# Side-chain swaps in a minibinder for a PRD domain-containing protein

The target is a PRD domain-containing protein from Eubacteriales.

Target sequence: MDRMAEVKERLKIMEDAGMISCGVSEFCMMAAGLILAEHPGADSDKLNMLITHLALAGERMEKGDTGEMQISQEVLDTVKEERVYPQACGISRKILECTTLKFTQAETDFLTVHLCNILM

Starting binder sequence: GLSKEVEDEIEKLVEALEEAYEVDDEEEEEKIFEEVFEELDKFPDEEVQEIFLDAALRLIILYGDNAKKIENIMFKFHFKYVRRRERREREQ

Computed backbone of the complex, before any changes:
């Protein structure tokens, strides 16, 4: 199955369930495309989990739900020490430039950690 | 369709993450995670991917507006599982 087709199918399930808007779904499709362009061999499990969390974060930002998500300090401390962390931050920035939604730092950190998993 | 073994494991993962949601103790959370890691070791990687995705969707739908904490727990579980899997692969 085409990697982008798999992502689209998952996003459609979430959209049909009323969990995300079509605008958020389109944003996540752009994010998946950007990630696969940078890393064509990205592990499918890691990509699908990133897209799931990004979609939910996007919906929260779209609805104005800025309540704090708490990322595990253990996880954050781990990834900040990794060689790939600067690259993950760069890709995170590129992804967030695809939307006008204002992501909180916590949601940005979640995205960056997912990218660290993909890059490692 | 999913095999009965995969369906049973999805239910076990959902129940384990619900239990992790209820505890307020990192040591108990880690014990819950480790038990599930050992169960997932019995499945090929492609089935584990399906188990994760299905369990995640069930939990997010179940918790609805209260999904933030369960999302954090699922995120932490998945992060630790992926890193554990890669460490074990290197040791072989």
């Amino acid at each position: 199955m085409d990697r982008m087709a798999e992502v689209k199918e998952r996003l459609k399930i979430m959209e049909d369930a009323g969990m995300i808007s079509c605008g958020v779904s389109e944003f996540c499709m752009m994010a998946a495309g950007l990630i696969l362009a940078e890393h064509p061999g990205a592990d499918s499990d890691k990509l699908n989990m990133l897209i799931t969390h990004l979609a939910l974060a996007g919906e929260r930002m779209e609805k104005g739900d800025t309540g704090e998500m708490q990322i595990s300090q253990e996880v954050l401390d781990t990834v900040k020490e990794e060689r790939v962390y600067p690259q993950a931050c760069g890709i995170s920035r590129k992804i967030l430039e695809c939307t006008t939604l204002k992501f909180t730092q916590a949601e940005t950190d979640f995205l960056t950690v997912h990218l660290c998993n993909i890059l490692m | 369709g999913l095999s009965k073994e995969v369906e049973d494991e999805i239910e076990k993962l959902v129940e384990a993450l619900e239990e992790a949601y209820e505890v307020d103790d990192e040591e108990e959370e880690e014990k819950i995670f480790e038990e599930v890691f050992e169960e997932l070791d019995k499945f090929p990687d492609e089935e584990v991917q399906e188990i994760f995705l299905d369990a995640a969707l069930r939990l997010i739908i179940l918790y609805g507006d209260n999904a933030k904490k369960i999302e954090n727990i699922m995120f932490k579980f998945h992060f630790k599982y992926v890193r554990r899997r890669e460490r074990r692969e290197r040791e072989q």

All structures and binding effects described here are predicted by computation, and none is measured.

## 1. E71D and F79K

With E71D and F79K, both in the binder's fourth helix, the mutant ranks worse than its parent, the starting design. Originally E71 forms a salt bridge with target R60 and touches L56, while F79 lies against target V75, T78, V79 and V113. The mutant docks differently, with D71 at target R10 and M49, and K79 at M19. A shorter acid may struggle to reach R60, and lysine probably suits the largely nonpolar patch poorly.

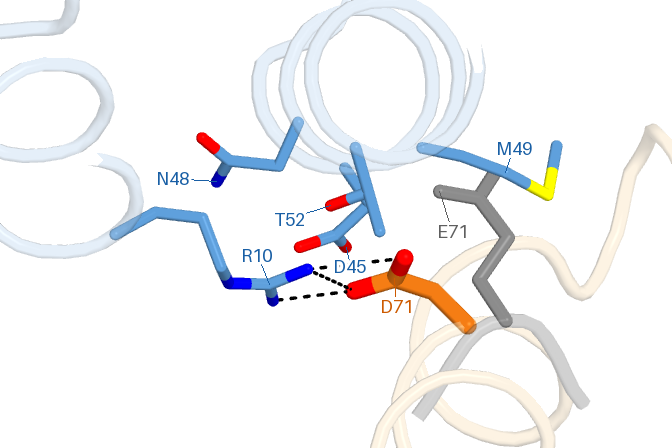
E71D near target R10, D45, N48, M49 and T52, with the old binder laid onto the new pose; the old side chain is gray, the new one orange and the target's residues blue. The close-ups each come from a single predicted structure, whose polar contacts are dashed; some don't hold up in repeat predictions, and the text doesn't count them.

## 2. L53W and E71W

Placing tryptophans in helices 3 and 4 through L53W and E71W is predicted to be harmful. The parent's L53 rests against target R10 and N48, but the mutant cannot be placed reliably. The large rings may crowd the interface, and W71 has no charge to offer target R60.

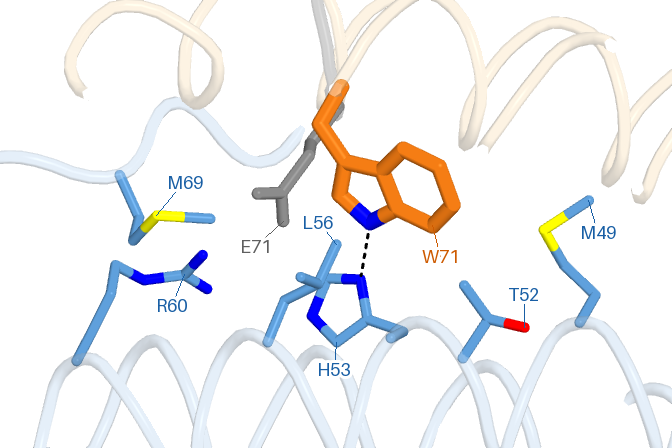
E71W with target M49, T52, H53, L56, R60 and M69.

## 3. E71D and K76R

The E71D and K76R mutant ranks far worse. Its docking is uncertain, so no new contacts can be assigned. K76, in helix 4, only grazes target S72 and E74, and arginine preserves its charge. Shortening the partner of target R60 is a plausible cause, although neither swap is tested alone.

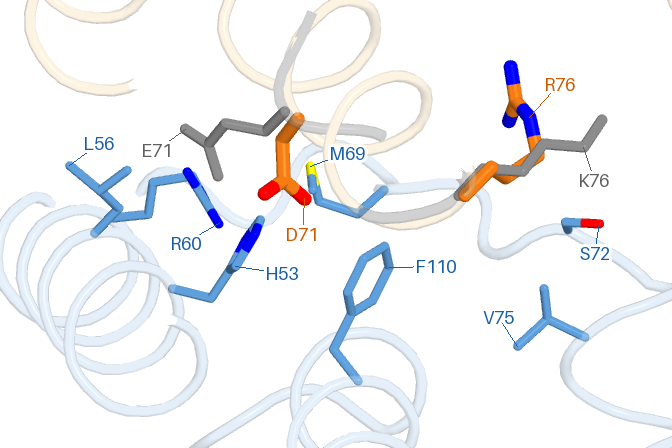
E71D and K76R laid onto the parent's pose, near target H53, L56, R60, S72 and V75.

## 4. F52M and F79L

Together, F52M and F79L are predicted to be very harmful. F52, in helix 3, makes only glancing contact with target D45, whereas F79 covers the target patch around V79. No dependable complex emerges. Both replacements remain hydrophobic, which suggests that size or ring shape matters at one or both positions.

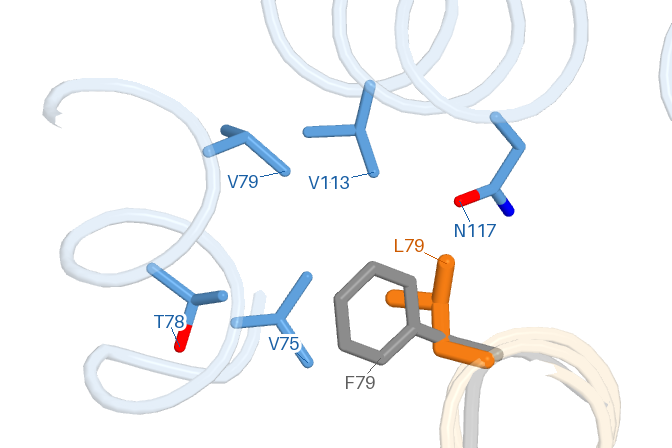
F79L laid onto the parent's pose, beside target V75, T78, V79, V113 and N117.

## 5. N72A

The single swap N72A ranks worse. In the parent, this helix 4 asparagine donates a hydrogen bond to the backbone of target Q70, in a loop. Alanine cannot supply that side-chain bond, and the mutant's placement becomes uncertain. The bond may help position this particular parent.

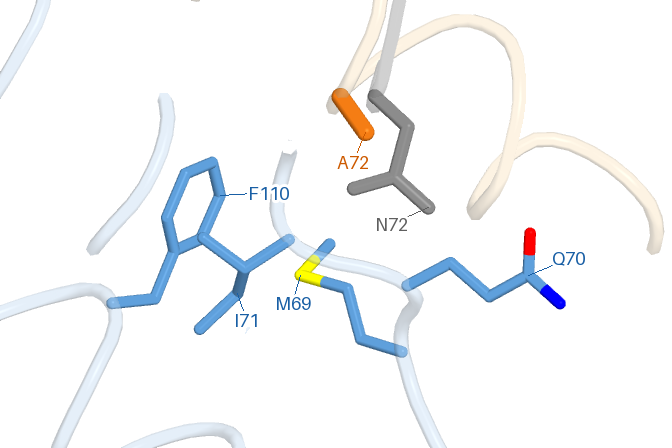
N72A with target M69, Q70, I71 and F110.

## 6. F75W

F75W is predicted to be helpful, and this mutant becomes the parent. In helix 4, F75 contacts target I71, V75, F110, V113 and H114. Tryptophan keeps H114 but otherwise lies against target M49 and H53, and it hydrogen-bonds to H53. Binder L53 also gains target M49, while E71 loses L56. The indole combines a broad face with a hydrogen-bond donor, which plausibly suits this mixture of histidines and nonpolar groups.

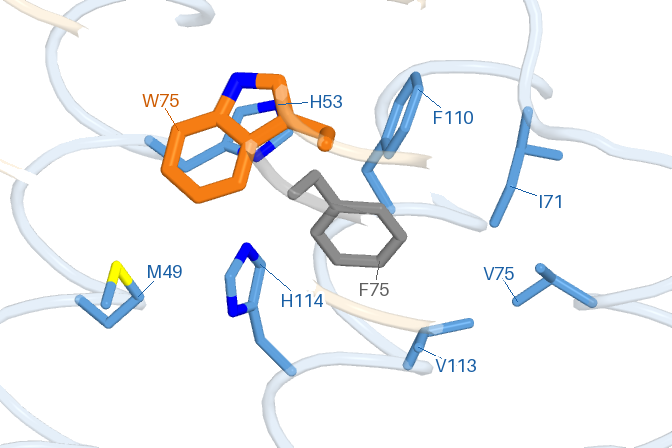
F75W among target M49, H53, I71, V75, F110, V113 and H114.

## 7. L57I and W75A

Combining L57I with W75A gives a mutant that ranks worse. In helix 3, L57 rests on target M19, while the β-branched isoleucine only brushes I13, M14 and M19. A75 touches target F110 but gives up the tryptophan's contacts with M49, H53 and H114. Binder E71 regains target L56, apparently too little to offset the looser fit.

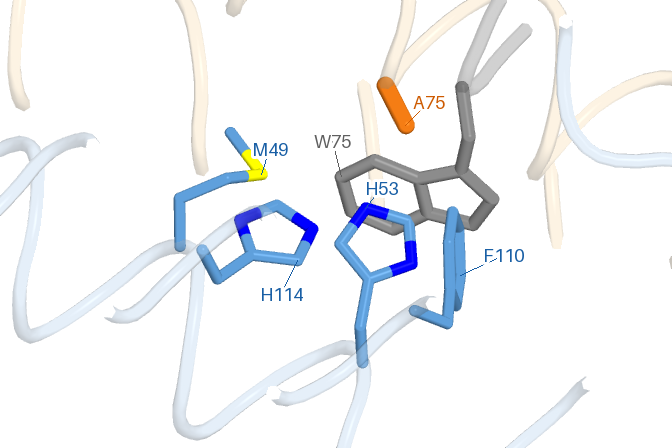
W75A with target M49, H53, F110 and H114.

## 8. Q49N and N72A

The mutant carrying Q49N and N72A ranks better, so both swaps are carried forward. In helix 3, Q49 simply touches target D45, whereas the shorter asparagine also hydrogen-bonds to it. A72 loses the backbone bond to target Q70 and only skims Q70 and M69, while binder W75 gains target F110.

The new bond may compensate for the lost one. However, W75 was absent when N72A was tried alone, so the comparison does not isolate Q49N.

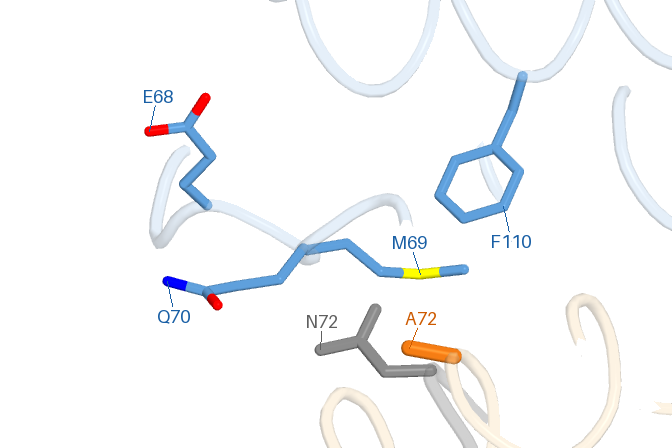
N72A beside target E68, M69, Q70 and F110.

## 9. K68D and F79N

K68D with F79N ranks far worse. The parent's K68, early in helix 4, forms a salt bridge with target D65 and touches R60, G67 and M69. The mutant has no trustworthy docking arrangement. Aspartate would probably be repelled by target D65, and asparagine would cover the nonpolar patch beneath F79 poorly.

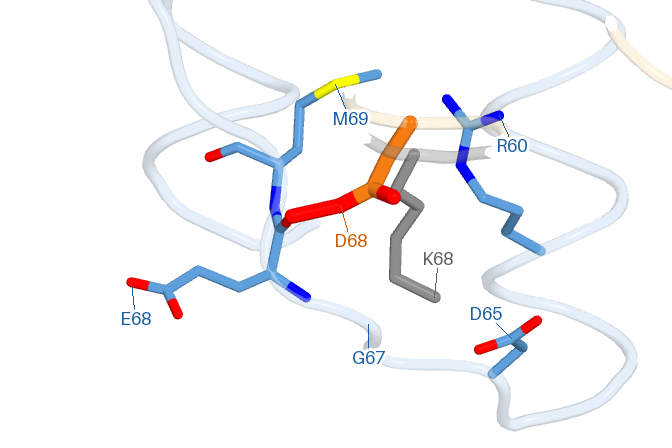
K68D with target R60, D65, G67, E68 and M69.

## 10. E46N and K76E

The pair E46N and K76E is predicted to be strongly harmful. Position 46, in helix 3, grazes target D45 both before and after. K76 touches target S72, but its replacement puts a negative charge near target E74. Binder E30 also approaches that acid, and L53 loses target R10. Repulsion around E74 is a likely contributor.

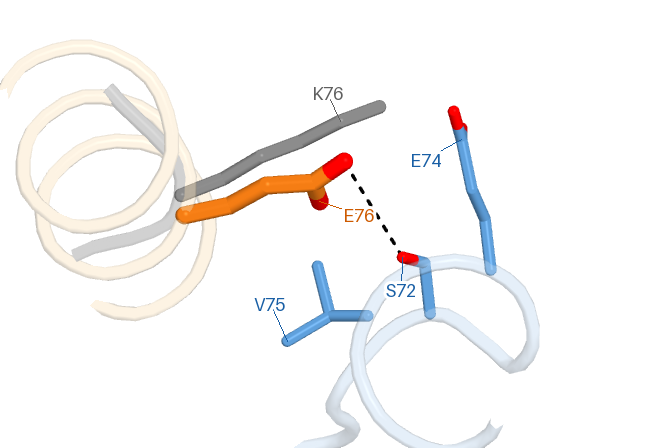
K76E near target S72, E74 and V75.

## 11. H78I and R83Q

Swapping in H78I and R83Q, both in helix 4, makes the design rank far worse. H78 lies against target M49, while R83 pairs with target E82, hydrogen-bonds to N117 and touches M120. The mutant's position is unresolved. Glutamine cannot preserve the salt bridge and isoleucine has no polar group, so either change could contribute.

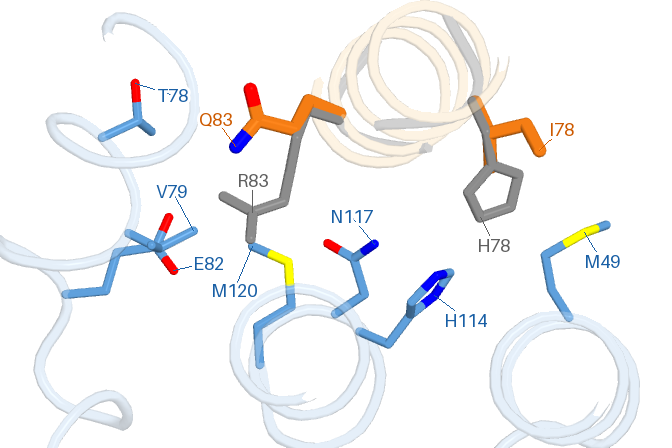
H78I and R83Q laid onto the parent's pose, near target M49, T78, E82, N117 and M120.

## 12. V82N

On its own, V82N is predicted to be very harmful. This valine, late in helix 4, sits against target N117, while asparagine makes only marginal contact with N117 and K46. Binder L53 also loses target T52. In this parent, the amide appears to give up close contact without gaining a hydrogen bond.

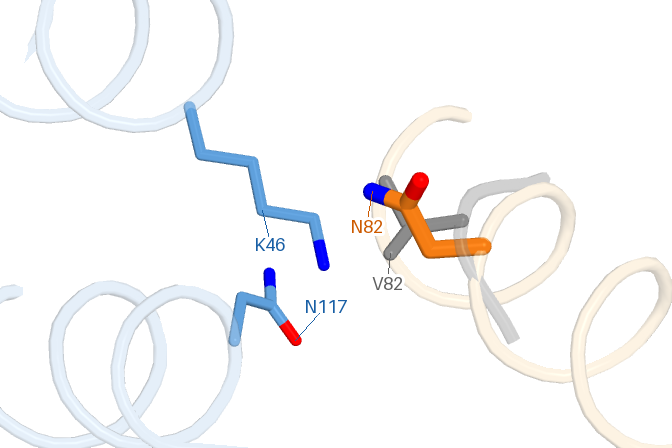
V82N with target K46 and N117.

## 13. D65Y and E86R

The D65Y and E86R mutant ranks far worse. Binder D65, in a loop, pairs with target K63 but also lies near the target's own D65. E86, in helix 4, pairs with target K46 and touches M120. Neither replacement can keep its salt bridge, and arginine may be repelled by K46, though the modelled complex is too uncertain to confirm this.

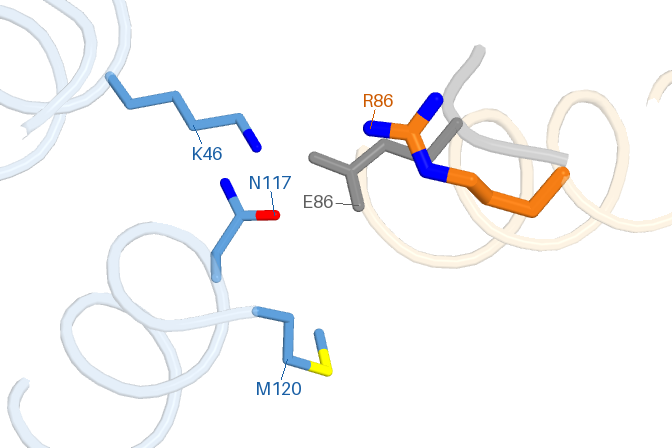
E86R with target K46, N117 and M120.

## 14. W75A and H78Q

Made together, W75A and H78Q are predicted to be helpful, and both enter the parent. A75 retains only target F110, giving up M49, H53 and H114. Q78 keeps the histidine's contact with target M49 and adds a hydrogen bond to N117. Binder N49 shifts toward target D43 and K46, hydrogen-bonding to D43, while F52 and L53 lose target M49 and T52, respectively.

Removing the large ring may let the helix settle where glutamine can reach N117. Since W75A also appears in a mutant that ranks worse, its value probably depends on its surroundings.

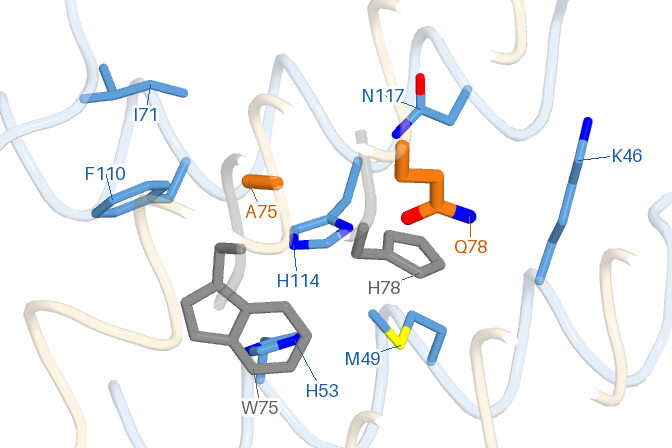
W75A and H78Q among target M49, H53, F110, H114 and N117.

## 15. L53Q and V82I

With L53Q and V82I, the design ranks worse. L53 spans target D45, N48 and M49, whereas glutamine keeps only D45 and adds a hydrogen bond to R10. I82 retains the valine's contact with target M120 and adds N117. Binder L57 and I60 gain target R10 and M19, respectively. These gains leave the result partly unexplained, but nonpolar contact with M49 may be worth more than an exposed hydrogen bond.

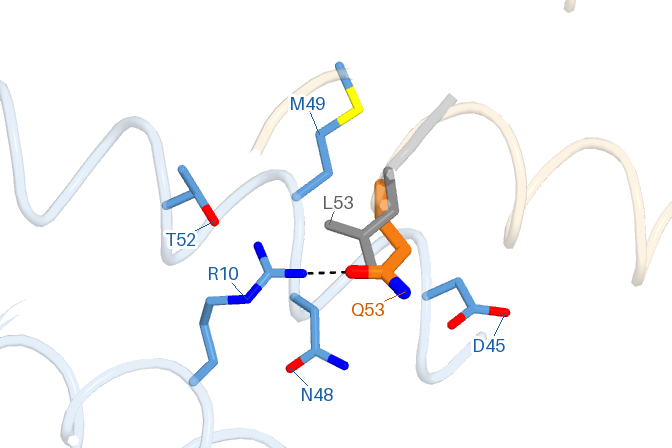
L53Q with target R10, D45, N48, M49 and T52.

## 16. K4P and E71Q

Introducing K4P and E71Q is predicted to do considerable harm. Position 4, in helix 1, has no persistent target contact in either form. Q71 preserves the glutamate's hydrogen bond to target H53 and its contact with L56, but the salt bridge to R60 becomes a hydrogen bond. Losing the charge may matter even with the contacts intact, although proline could also disturb the binder's first helix.

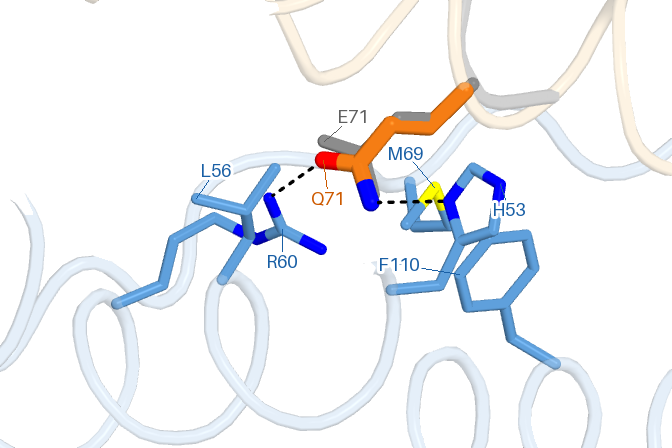
E71Q with target H53, L56, R60, M69 and F110.

## 17. Q78N and F79M

The neighboring swaps Q78N and F79M rank far worse than the parent. There, Q78 bonds to target N117, and F79 spreads across target V75, T78, V79, E82 and M120. The mutant yields no reliable pose. The shorter amide may fall short of N117, and flexible methionine may substitute poorly for a rigid ring.

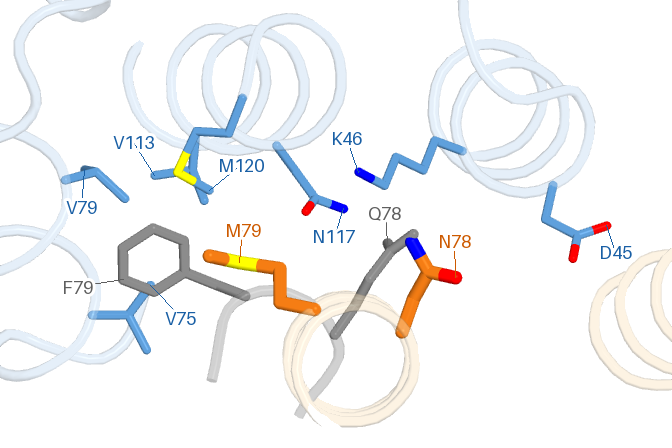
Q78N and F79M near target K46, V75, V79, V113, N117 and M120.

## 18. F79G and R83L

F79G combined with R83L is predicted to be highly harmful. Alongside F79, the parent's R83 touches target T78 and M120 and pairs with E82. How the mutant would dock is unclear. Glycine removes the ring and tends to destabilize helices, while leucine removes the charge, so the two swaps probably undermine the same region.

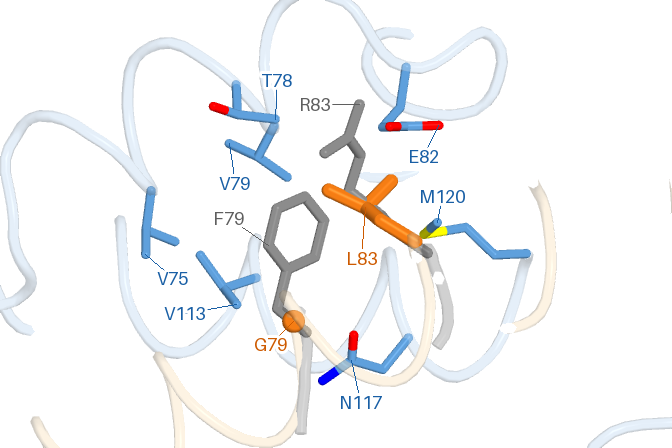
F79G and R83L laid onto the parent's pose, near target V75, T78, V79, E82 and M120.

## 19. D45V and V82N

The mutant with D45V and V82N ranks better, and both swaps are kept. Binder position 45, in helix 3, makes no lasting target contact before or after. N82 preserves the valine's contact with target M120 and adds a hydrogen bond to N117, while binder F79 loses target V75.

Unlike in trial 12, the amide finds a partner, perhaps because A75 and Q78 reposition the helix. D45V may also act indirectly, so neither swap can take sole credit.

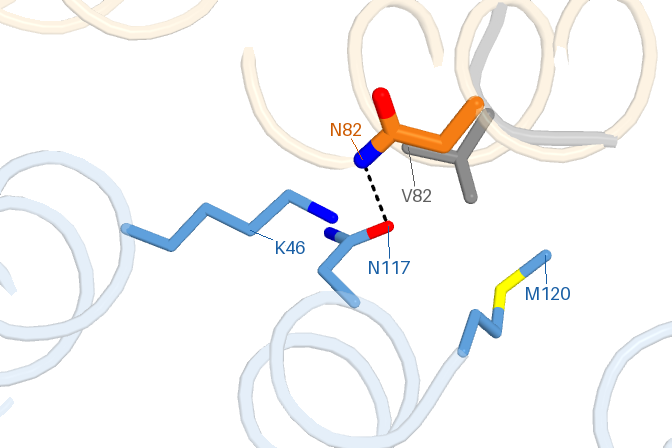
V82N with target K46, N117 and M120.

## The resulting design

The best design is the mutant from trial 19. It carries D45V, Q49N, N72A, F75A, H78Q and V82N, ranks far better than the start, and has a confidently predicted interface.

Final binder sequence: GLSKEVEDEIEKLVEALEEAYEVDDEEEEEKIFEEVFEELDKFPVEEVNEIFLDAALRLIILYGDNAKKIEAIMAKFQFKYNRRRERREREQ

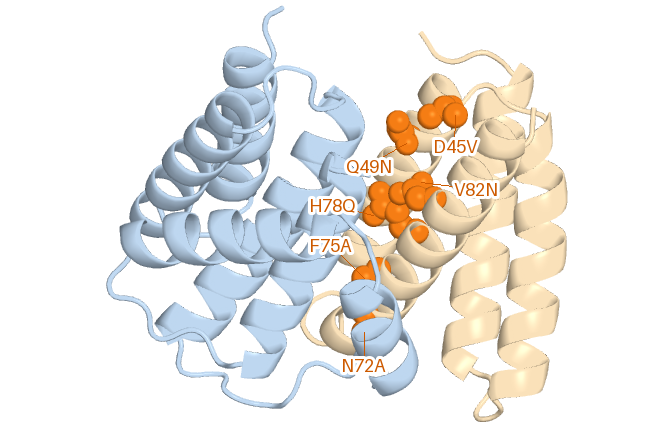
The whole final complex, with the target pale blue, the binder pale orange and the side chains that differ from the start as orange spheres.

## What this target wants from a binder

The predictions favor an interface carried mainly by helix 4, with opposite charges meeting the target's: binder K68 at D65, E71 at R60, K80 at E74 and R83 at E82. They also favor phenylalanine at binder position 79, against target T78, V79 and M120. Every mutant that changes position 71 or 79 ranks worse, though each includes another swap.

In helix 3, the favored arrangement puts nonpolar L53 and A56 against target M49, I60 against L56, and a short amide, N49, near the acids D43 and D45.

Other preferences depend on context. At binder position 75, tryptophan ranks better than phenylalanine, yet alanine is favored when introduced with Q78. Glutamine at 78 and asparagine at 82 are favored in designs where they hydrogen-bond to target N117. Alanine at 72 is accommodated alongside N49 and the altered position 75.

The predictions argue against adding acids near target D65 or E74, shortening or neutralizing the partner of R60, removing the ring at binder position 79, and trading close contact for a polar group that finds no partner.